The target is the protein component of ribonuclease P from Lactobacillales, part of the enzyme that trims the 5′ ends of precursor tRNAs.

Target sequence: MKKSYRVKSEKDFQALFSKGKSYANRKFVIYRLAKEQPHYRLGLSVSKKLGNAVTRNLIKRRLRHIVMALDLKDCHHDIVIIARKGVEGLTYQEMKSNLIHVLKIADLL

The site spans helices, strands and loops, with aromatic and aliphatic side chains bordered by lysines and arginines. The binder is a nanobody.

Starting sequence: QVQLVESGGALVQPGGSLRLSCAASGFSLSDSMVRWYRQAPGKEREWVAGMIVSDGITSYEDSVKGRFTISRDDARNTVYLQMNSLKPEDTAVYYCNVLNYEEYWGQGTQVTVSS

Predicted starting complex, target first:
């Protein structure tokens, strides 16, 4: 995923923290904030409680792949996805199904 | 039953320090966004600081940056706001806010900075 698609600046996090909306299911929490920008930006958060660095990086890689493949509509949001406890035990397809579900709740699909 | 309990508010002299606590029971903070707000008399509640607890990513309102630090203690399911170099303008009721599946507010803790 290109660096321009990642949430990075402190001002972006300030806006997300002060004005962002949350949506969740049992496996994921999504924070989103509409922005004046040409495309969406993605942040991923996977706690050390879910596994070692290898496991966390694998989860992050799978989540990025799923989001890229879903082709979010003309989305101009900053989006932060937090993996909840239990994600570390999911197969790829279970992870995809849960992420699709919460993205629909968040009105991003 | 879900509770957020703030503590640590006090009267302190200008230049002093305080540490506020926000302890959660009935749910885990680990997948939450925790935010601190404050409200001075006659003013609107304003955002002060926030943390995505799972990563420790933090952000601060400009007037407190460098003086306030948000941190966490996962074992105690608690988030802290360390407030240094306090000024009279920091006088307010400070509220903990937790955003995850639902939004939760604490009752607030009074911070007064006065000589």
């Amino acid at each position: 995923m290109k660096k321009s698609y990642r949430v990075k600046s402190e001002k972006d996090f300030q806006a997300l923290f002060s004005k962002g909306k949350s949506y969740a299911n049992r496996k994921f929490v999504i924070y989103r904030l509409a922005k004046e920008q040409p495309h969406y930006r993605l942040g991923l958060s996977v706690s050390k409680k879910l596994g070692n660095a290898v496991t966390r990086n694998l989860i992050k890689r799978r989540l990025r792949h799923i989001v890229m493949a879903l082709d979010l509509k003309d989305c101009h949001h900053d989006i932060v996805i937090i993996a909840r406890k239990g994600v570390e035990g999911l197969t790829y397809q279970e992870m995809k199904s849960n992420l699709i579900h919460v993205l629909k709740i968040a009105d991003l699909l | 039953q879900v509770q957020l309990v703030e503590s640590g508010g006090a009267l302190v002299q200008p230049g002093g320090s305080l540490r506020l606590s926000c302890a959660a029971s009935g749910f885990s903070l680990s997948d939450s966004m925790v935010r601190w707000y404050r409200q001075a008399p006659g003013k609107e509640r304003e955002w002060v600081a926030g943390m995505i607890v799972s990563d420790g990513i933090t952000s601060y309102e400009d007037s407190v940056k460098g003086r306030f630090t948000i941190s966490r203690d996962d074992a105690r399911n608690t988030v802290y706001l360390q407030m240094n170099s306090l000024k009279p303008e920091d006088t307010a009721v400070y509220y903990c806010n937790v955003l995850n599946y639902e939004e939760y507010w604490g009752q607030g803790t009074q911070v007064t900075v006065s000589s």

Numbering runs sequentially along each chain and follows no antibody scheme. All structures here are modeled, so every effect on binding is a prediction, not a measurement. Each round mutates the reference, meaning the best design so far, and is compared with it.

Round 1. The binder's Arg35, in CDR1, rests against target Phe17 and hydrogen-bonds to its backbone. What happens with leucine in place of Arg35?

Result: Predicted affinity decreases sharply. The variant cannot be placed reliably on the target. Leucine is shorter and its side chain cannot donate a hydrogen bond, so the mutation probably removes an anchor.

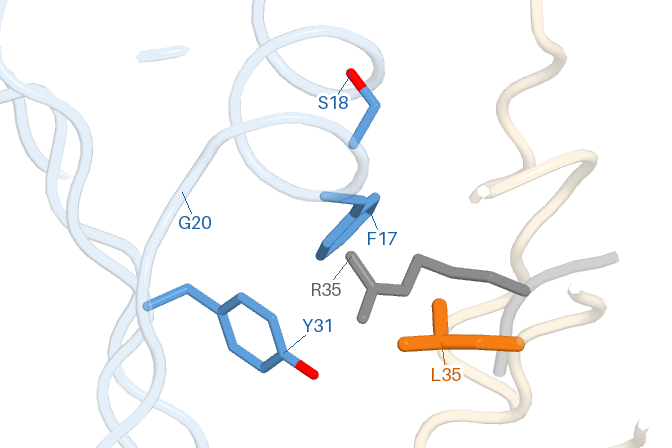
Leucine in place of Arg35 near target Phe17, Ser18 and Tyr31, with the old side chain gray, the new one orange and target residues blue. Here and below, any dashes link polar atoms that lie close in one sampled model; a bond that most other predictions lack is treated as absent in the text.

Round 2. Gly50 in CDR2 grazes target Phe17, and Tyr101 in CDR3 lies against target Ala24. How does the design fare with asparagine in place of Gly50 and leucine in place of Tyr101?

Result: The pair is computed to be strongly unfavorable. No dependable model of the complex emerges, and neither mutation can be singled out as the cause.

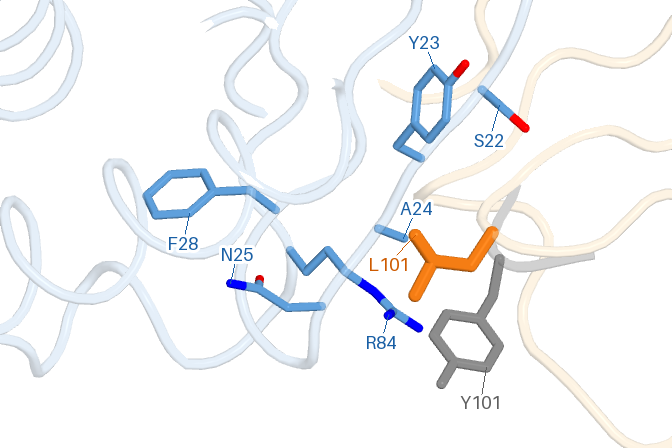
Leucine in place of Tyr101, overlaid on the reference pose near target Tyr23, Ala24 and Asn25.

Round 3. Asp31 in CDR1 forms a salt bridge with target Arg84, while Ile57 in CDR2 contacts target Phe13. What follows from asparagine in place of Asp31 and tyrosine in place of Ile57?

Result: This variant ranks far lower, and the starting design remains the reference. How the variant would sit on the target is uncertain. Losing the charge pair or crowding target Phe13 could each contribute.

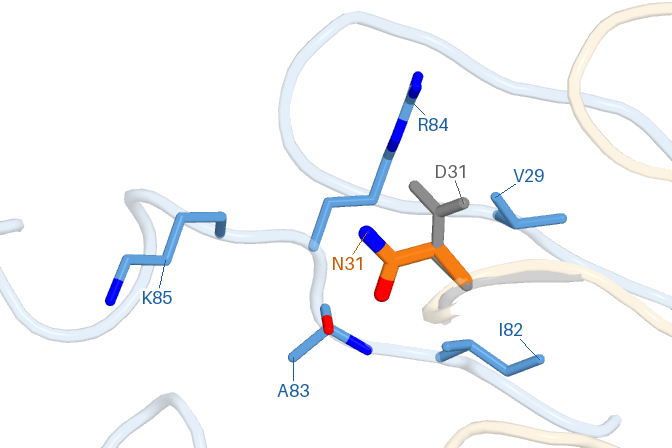
Asparagine in place of Asp31, overlaid on the reference pose near target Ala83, Arg84 and Lys85.

Round 4. Leu99 in CDR3 touches target Ser22 and Tyr31, with a backbone hydrogen bond to the latter. What does phenylalanine in place of Leu99 do?

Result: Predicted affinity increases, and the variant becomes the reference. Phe99 leaves target Tyr31 and covers target Ser22, Tyr23, Ala24 and Val29, suggesting that a broad, flat ring suits this strand surface. Nearby, binder Asn100 trades its backbone hydrogen bond with target Ser22 for a hydrogen bond to target Arg84, and binder Tyr101 gains contact with target Asn25.

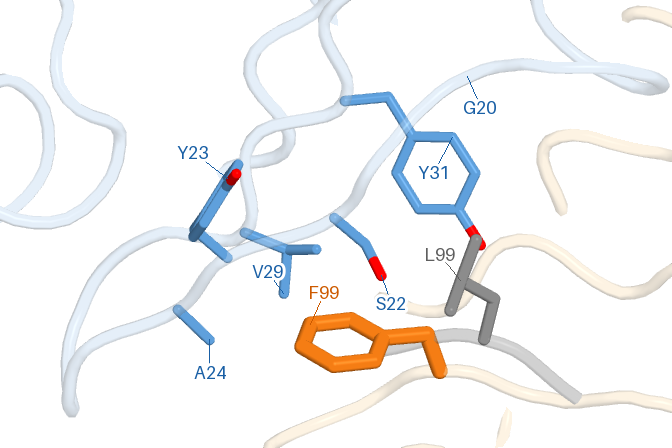
Phenylalanine in place of Leu99, beside target Ser22, Tyr23, Ala24 and Val29.

Round 5. Met33 in CDR1 sits against the rings of target Phe17 and Tyr31. What is the effect of phenylalanine in place of Met33?

Result: The mutation is predicted to be harmful. Phe33 touches the same two residues, so the contacts do not explain the drop. A rigid ring may fit between them less comfortably than an aliphatic chain.

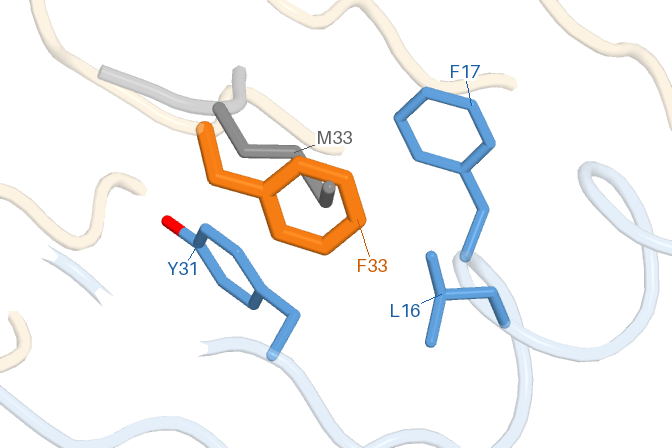
Phenylalanine in place of Met33, with target Leu16, Phe17 and Tyr31.

Round 6. The binder's Phe99 lies across target Ser22, Tyr23, Ala24 and Val29. How does tyrosine in place of Phe99 compare?

Result: Predicted affinity is lower, so Phe99 stays. Tyrosine keeps the other contacts but loses target Val29. Its hydroxyl may be poorly accommodated near that nonpolar side chain, shifting the ring away.

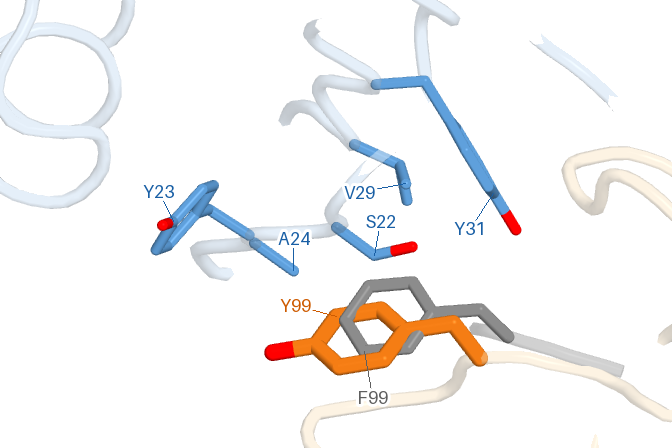
Tyrosine in place of Phe99, near target Ser22, Tyr23, Ala24 and Val29.

Round 7. Binder Met33 contacts target Phe17 and Tyr31, and Asn100 in CDR3 hydrogen-bonds to target Arg84. What comes of isoleucine in place of Met33 together with phenylalanine in place of Asn100?

Result: The pair is computed to be favorable, and both mutations carry forward. Ile33 keeps methionine's partners and also reaches target Ile82. Phe100 lies against target Arg84 and makes a backbone hydrogen bond to it. A branched chain may fill the hydrophobic patch better, and aromatic rings often pair well with arginine, but the contributions cannot be separated.

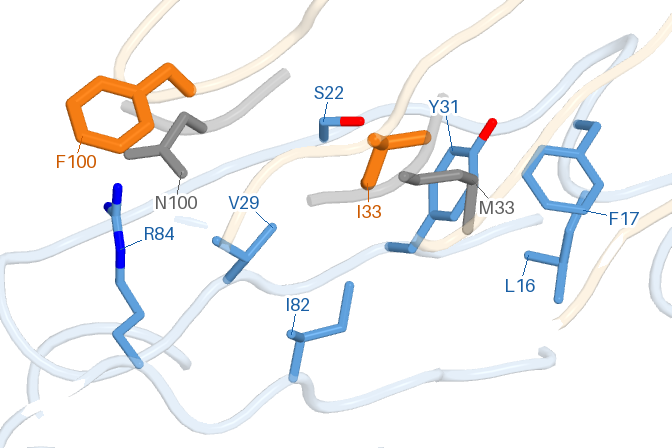
Isoleucine in place of Met33 and phenylalanine in place of Asn100, with target Phe17, Tyr31, Ile82 and Arg84.

Round 8. The binder's Asp31 touches target Arg84 and pairs with its charge. What happens with tryptophan in place of Asp31?

Result: Predicted affinity is higher, and Trp31 joins the reference. The salt bridge is gone, but tryptophan spreads over target Ser47, Lys49, Leu50, Arg84 and Lys85, with a backbone hydrogen bond to that arginine. Lysine and arginine have long hydrocarbon stems, and covering them plausibly outweighs the lost charge pair. Framework Asp74 also gains a salt bridge with target Lys49, while binder Ser30 stops packing against that lysine. Binder Ser54 loses its hydrogen bond to target Ser45 and its packing against target Ser47.

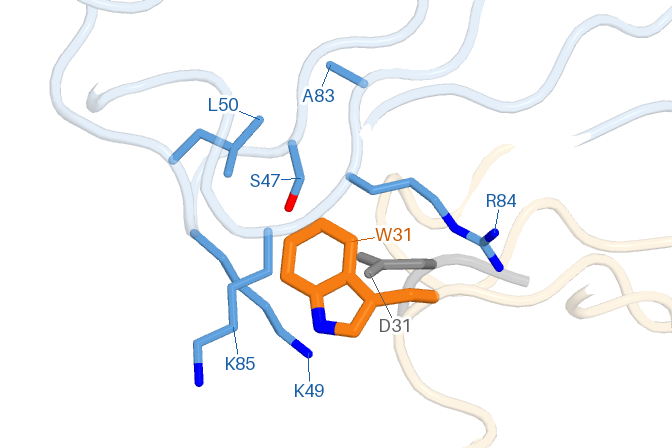
Tryptophan in place of Asp31, among target Ser47, Lys49, Leu50, Arg84 and Lys85.

Round 9. The binder's Phe100 meets target Arg84 through packing and a backbone hydrogen bond. What does glutamate in place of Phe100 do?

Result: It is predicted to be very harmful. Glu100 forms a salt bridge with target Arg84, and binder Tyr101 gains contact with the same arginine. However, Phe100's interactions disappear, as does the backbone hydrogen bond between binder Trp31 and that residue. An exposed charge pair, competing with water, seems a poor replacement.

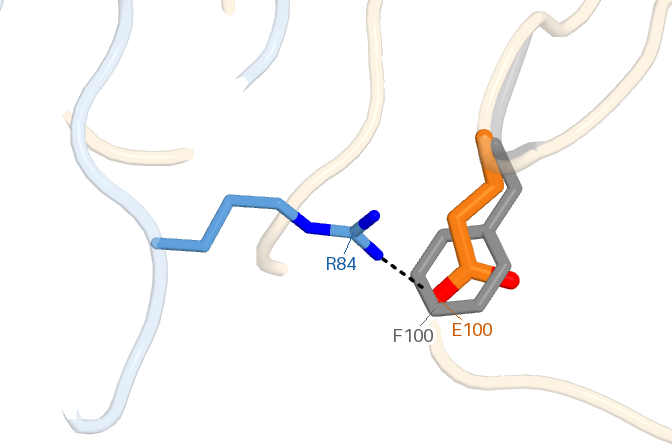
Glutamate in place of Phe100, beside target Arg84.

Round 10. Ser28 in CDR1 has no consistent contact with the target. How does threonine in place of Ser28 fare?

Result: Predicted affinity is essentially unchanged, and the reference keeps serine. Threonine finds no steady partner either, which probably explains why the extra methyl matters so little.

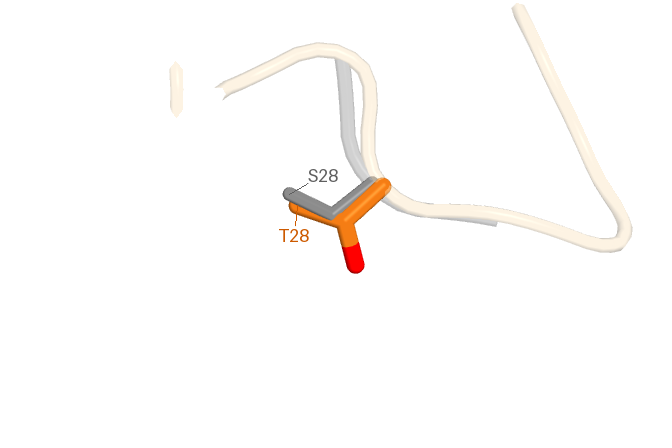
Threonine in place of Ser28, with no target residue near enough to draw.

Round 11. The binder's Gly50 makes only glancing contact with target Phe17. What follows from glutamine in place of Gly50?

Result: The design ranks much lower. Modeling gives no trustworthy arrangement of the complex. One possibility is that a polar amide is hard to bury beside target Phe17, which would also fit the asparagine variant of round 2.

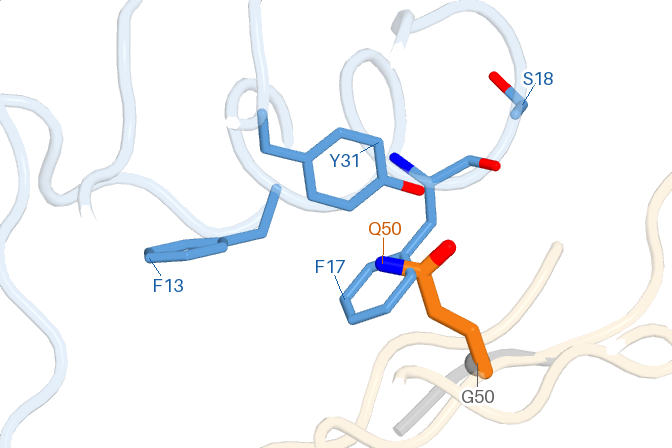
Glutamine in place of Gly50, overlaid on the reference pose near target Phe13, Phe17 and Ser18.

Round 12. The binder's Ile33 nestles among target Phe17, Tyr31 and Ile82. What is the effect of threonine in place of Ile33?

Result: Predicted affinity decreases greatly. Thr33 touches and hydrogen-bonds to target Tyr31 but loses the other partners. Binder Arg35 stops packing against target Phe17, and binder Asp62 loses its hydrogen bond to target Gln14, although binder Asp55 gains one to the backbone of target Ser47. The new polar bonds apparently cannot replace hydrophobic filling here.

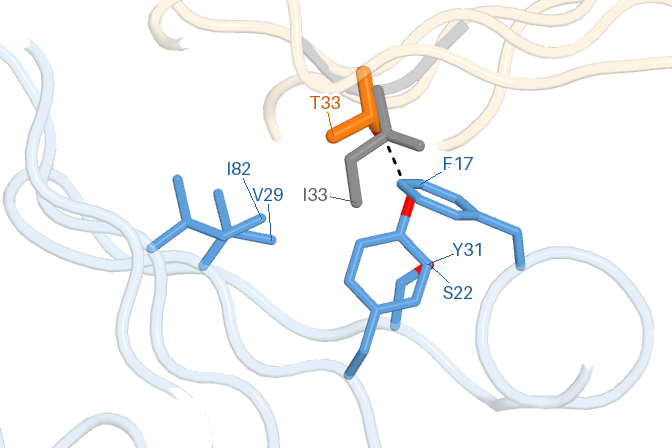
Threonine in place of Ile33, with target Phe17, Tyr31 and Ile82.

Round 13. Ser54 in CDR2 makes a backbone hydrogen bond to target Ser47. How does glutamine in place of Ser54 compare?

Result: The mutation is computed to be highly unfavorable. Gln54 keeps that bond, presses against target Ser47 and hydrogen-bonds to the backbone of target Ala83, while binder Trp31 loses contact with target Ser47. Glutamine may compete with tryptophan for space, though the contacts hardly explain so large a drop.

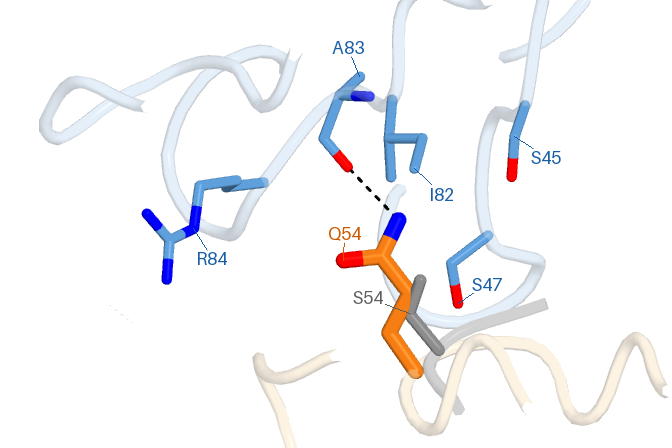
Glutamine in place of Ser54, near target Ser45, Ser47 and Ala83.

Round 14. Ser30 in CDR1 just brushes target Lys49. What happens with alanine in place of Ser30?

Result: The mutation is predicted to be harmless but offers no clear gain, so it is not kept. Alanine brushes the same lysine, suggesting that the hydroxyl contributes little in this design.

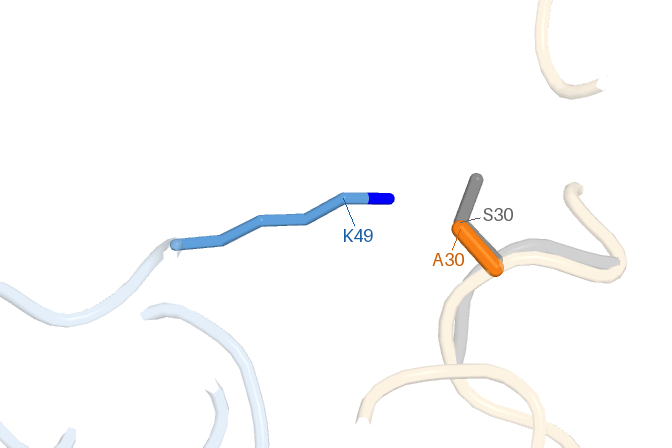
Alanine in place of Ser30, beside target Lys49.

Round 15. The binder's Gly50 lies just within reach of target Phe17. What does phenylalanine in place of Gly50 do?

Result: Predicted affinity is lower, and glycine stays. Phe50 contacts target Gln14 and Phe17, but binder Arg35, Trp47 and Ser59 all lose their packing against the latter. Other contacts appear: binder Ile33 reaches target Val29, binder Tyr37 hydrogen-bonds to the backbone of target Ser18, and binder Ser59 bonds to target Glu10. Glycine probably leaves room for its neighbors to surround target Phe17. Since the smaller glutamine fares worse still, polarity seems to matter as well as bulk.

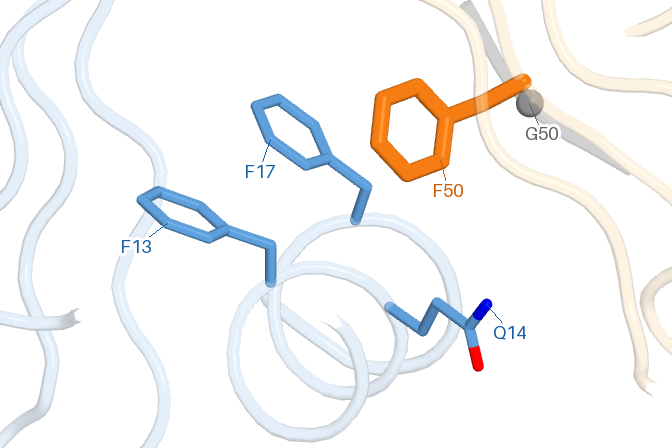
Phenylalanine in place of Gly50, with target Phe13, Gln14 and Phe17.

Round 16. In CDR2, Asp55 hydrogen-bonds to target Ser45, while Ser59 touches target Phe17 and hydrogen-bonds to the backbone of target Gln14. What comes of serine in place of Asp55 and glycine in place of Ser59?

Result: Together they are predicted to be helpful, and both enter the reference. Ser55 keeps the bond to target Ser45, whereas Gly59 loses serine's hydrogen bond and only skims target Phe17. These contacts do not account for the gain, and neither mutation is tested alone.

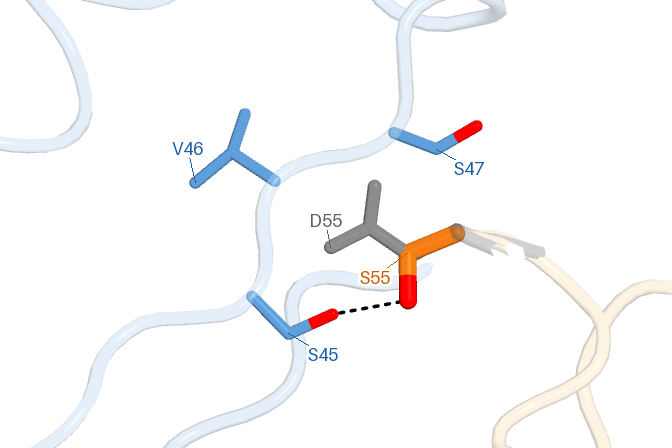
Serine in place of Asp55, near target Ser45, Val46 and Ser47.

The round 16 design is the best overall, with a predicted affinity far higher than that of the starting design and a confidently modeled interface. Its new residues are Trp31, Ile33, Ser55, Gly59, Phe99 and Phe100.

Final sequence: QVQLVESGGALVQPGGSLRLSCAASGFSLSWSIVRWYRQAPGKEREWVAGMIVSSGITGYEDSVKGRFTISRDDARNTVYLQMNSLKPEDTAVYYCNVFFYEEYWGQGTQVTVSS

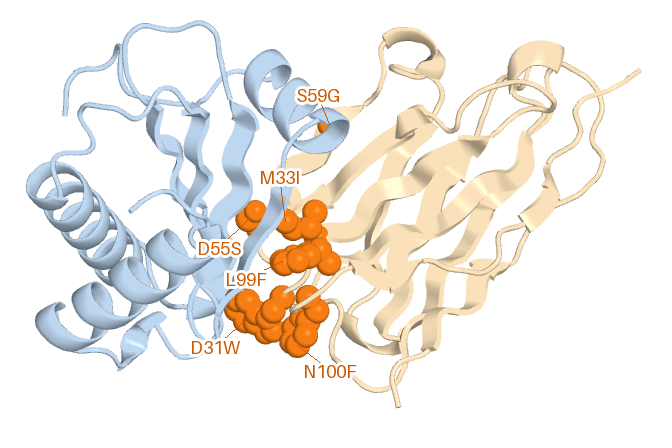
The whole final complex, with the target pale blue, the binder pale orange and side chains that differ from the start as orange spheres.

The predictions favor a binder that encloses target Phe17 and covers the neighboring surfaces with nonpolar side chains. On the binder, that means an aliphatic residue such as isoleucine at 33, arginine at 35 to reach the target backbone, and glycine at 50 to leave room. Aromatic rings extend the interface: tryptophan at 31 against the basic patch, phenylalanine at 99 on the strands, and phenylalanine at 100 against target Arg84. Serine is favored over glutamine at 54, while serine at 55 and glycine at 59 are supported only as a pair. Binder Trp47, Ile52 and Ile57 add packing, and binder Lys65 and Asp74 add salt bridges, though none of these is varied.

The predictions disfavor threonine or phenylalanine at binder position 33, leucine at 35, the larger residues tried at 50, a ring hydroxyl at 99 and glutamate at 100. Small changes at 28 and 30 make little difference. Even at this positively charged site, a new salt bridge or hydrogen bond is not expected to help when it costs well-fitted packing.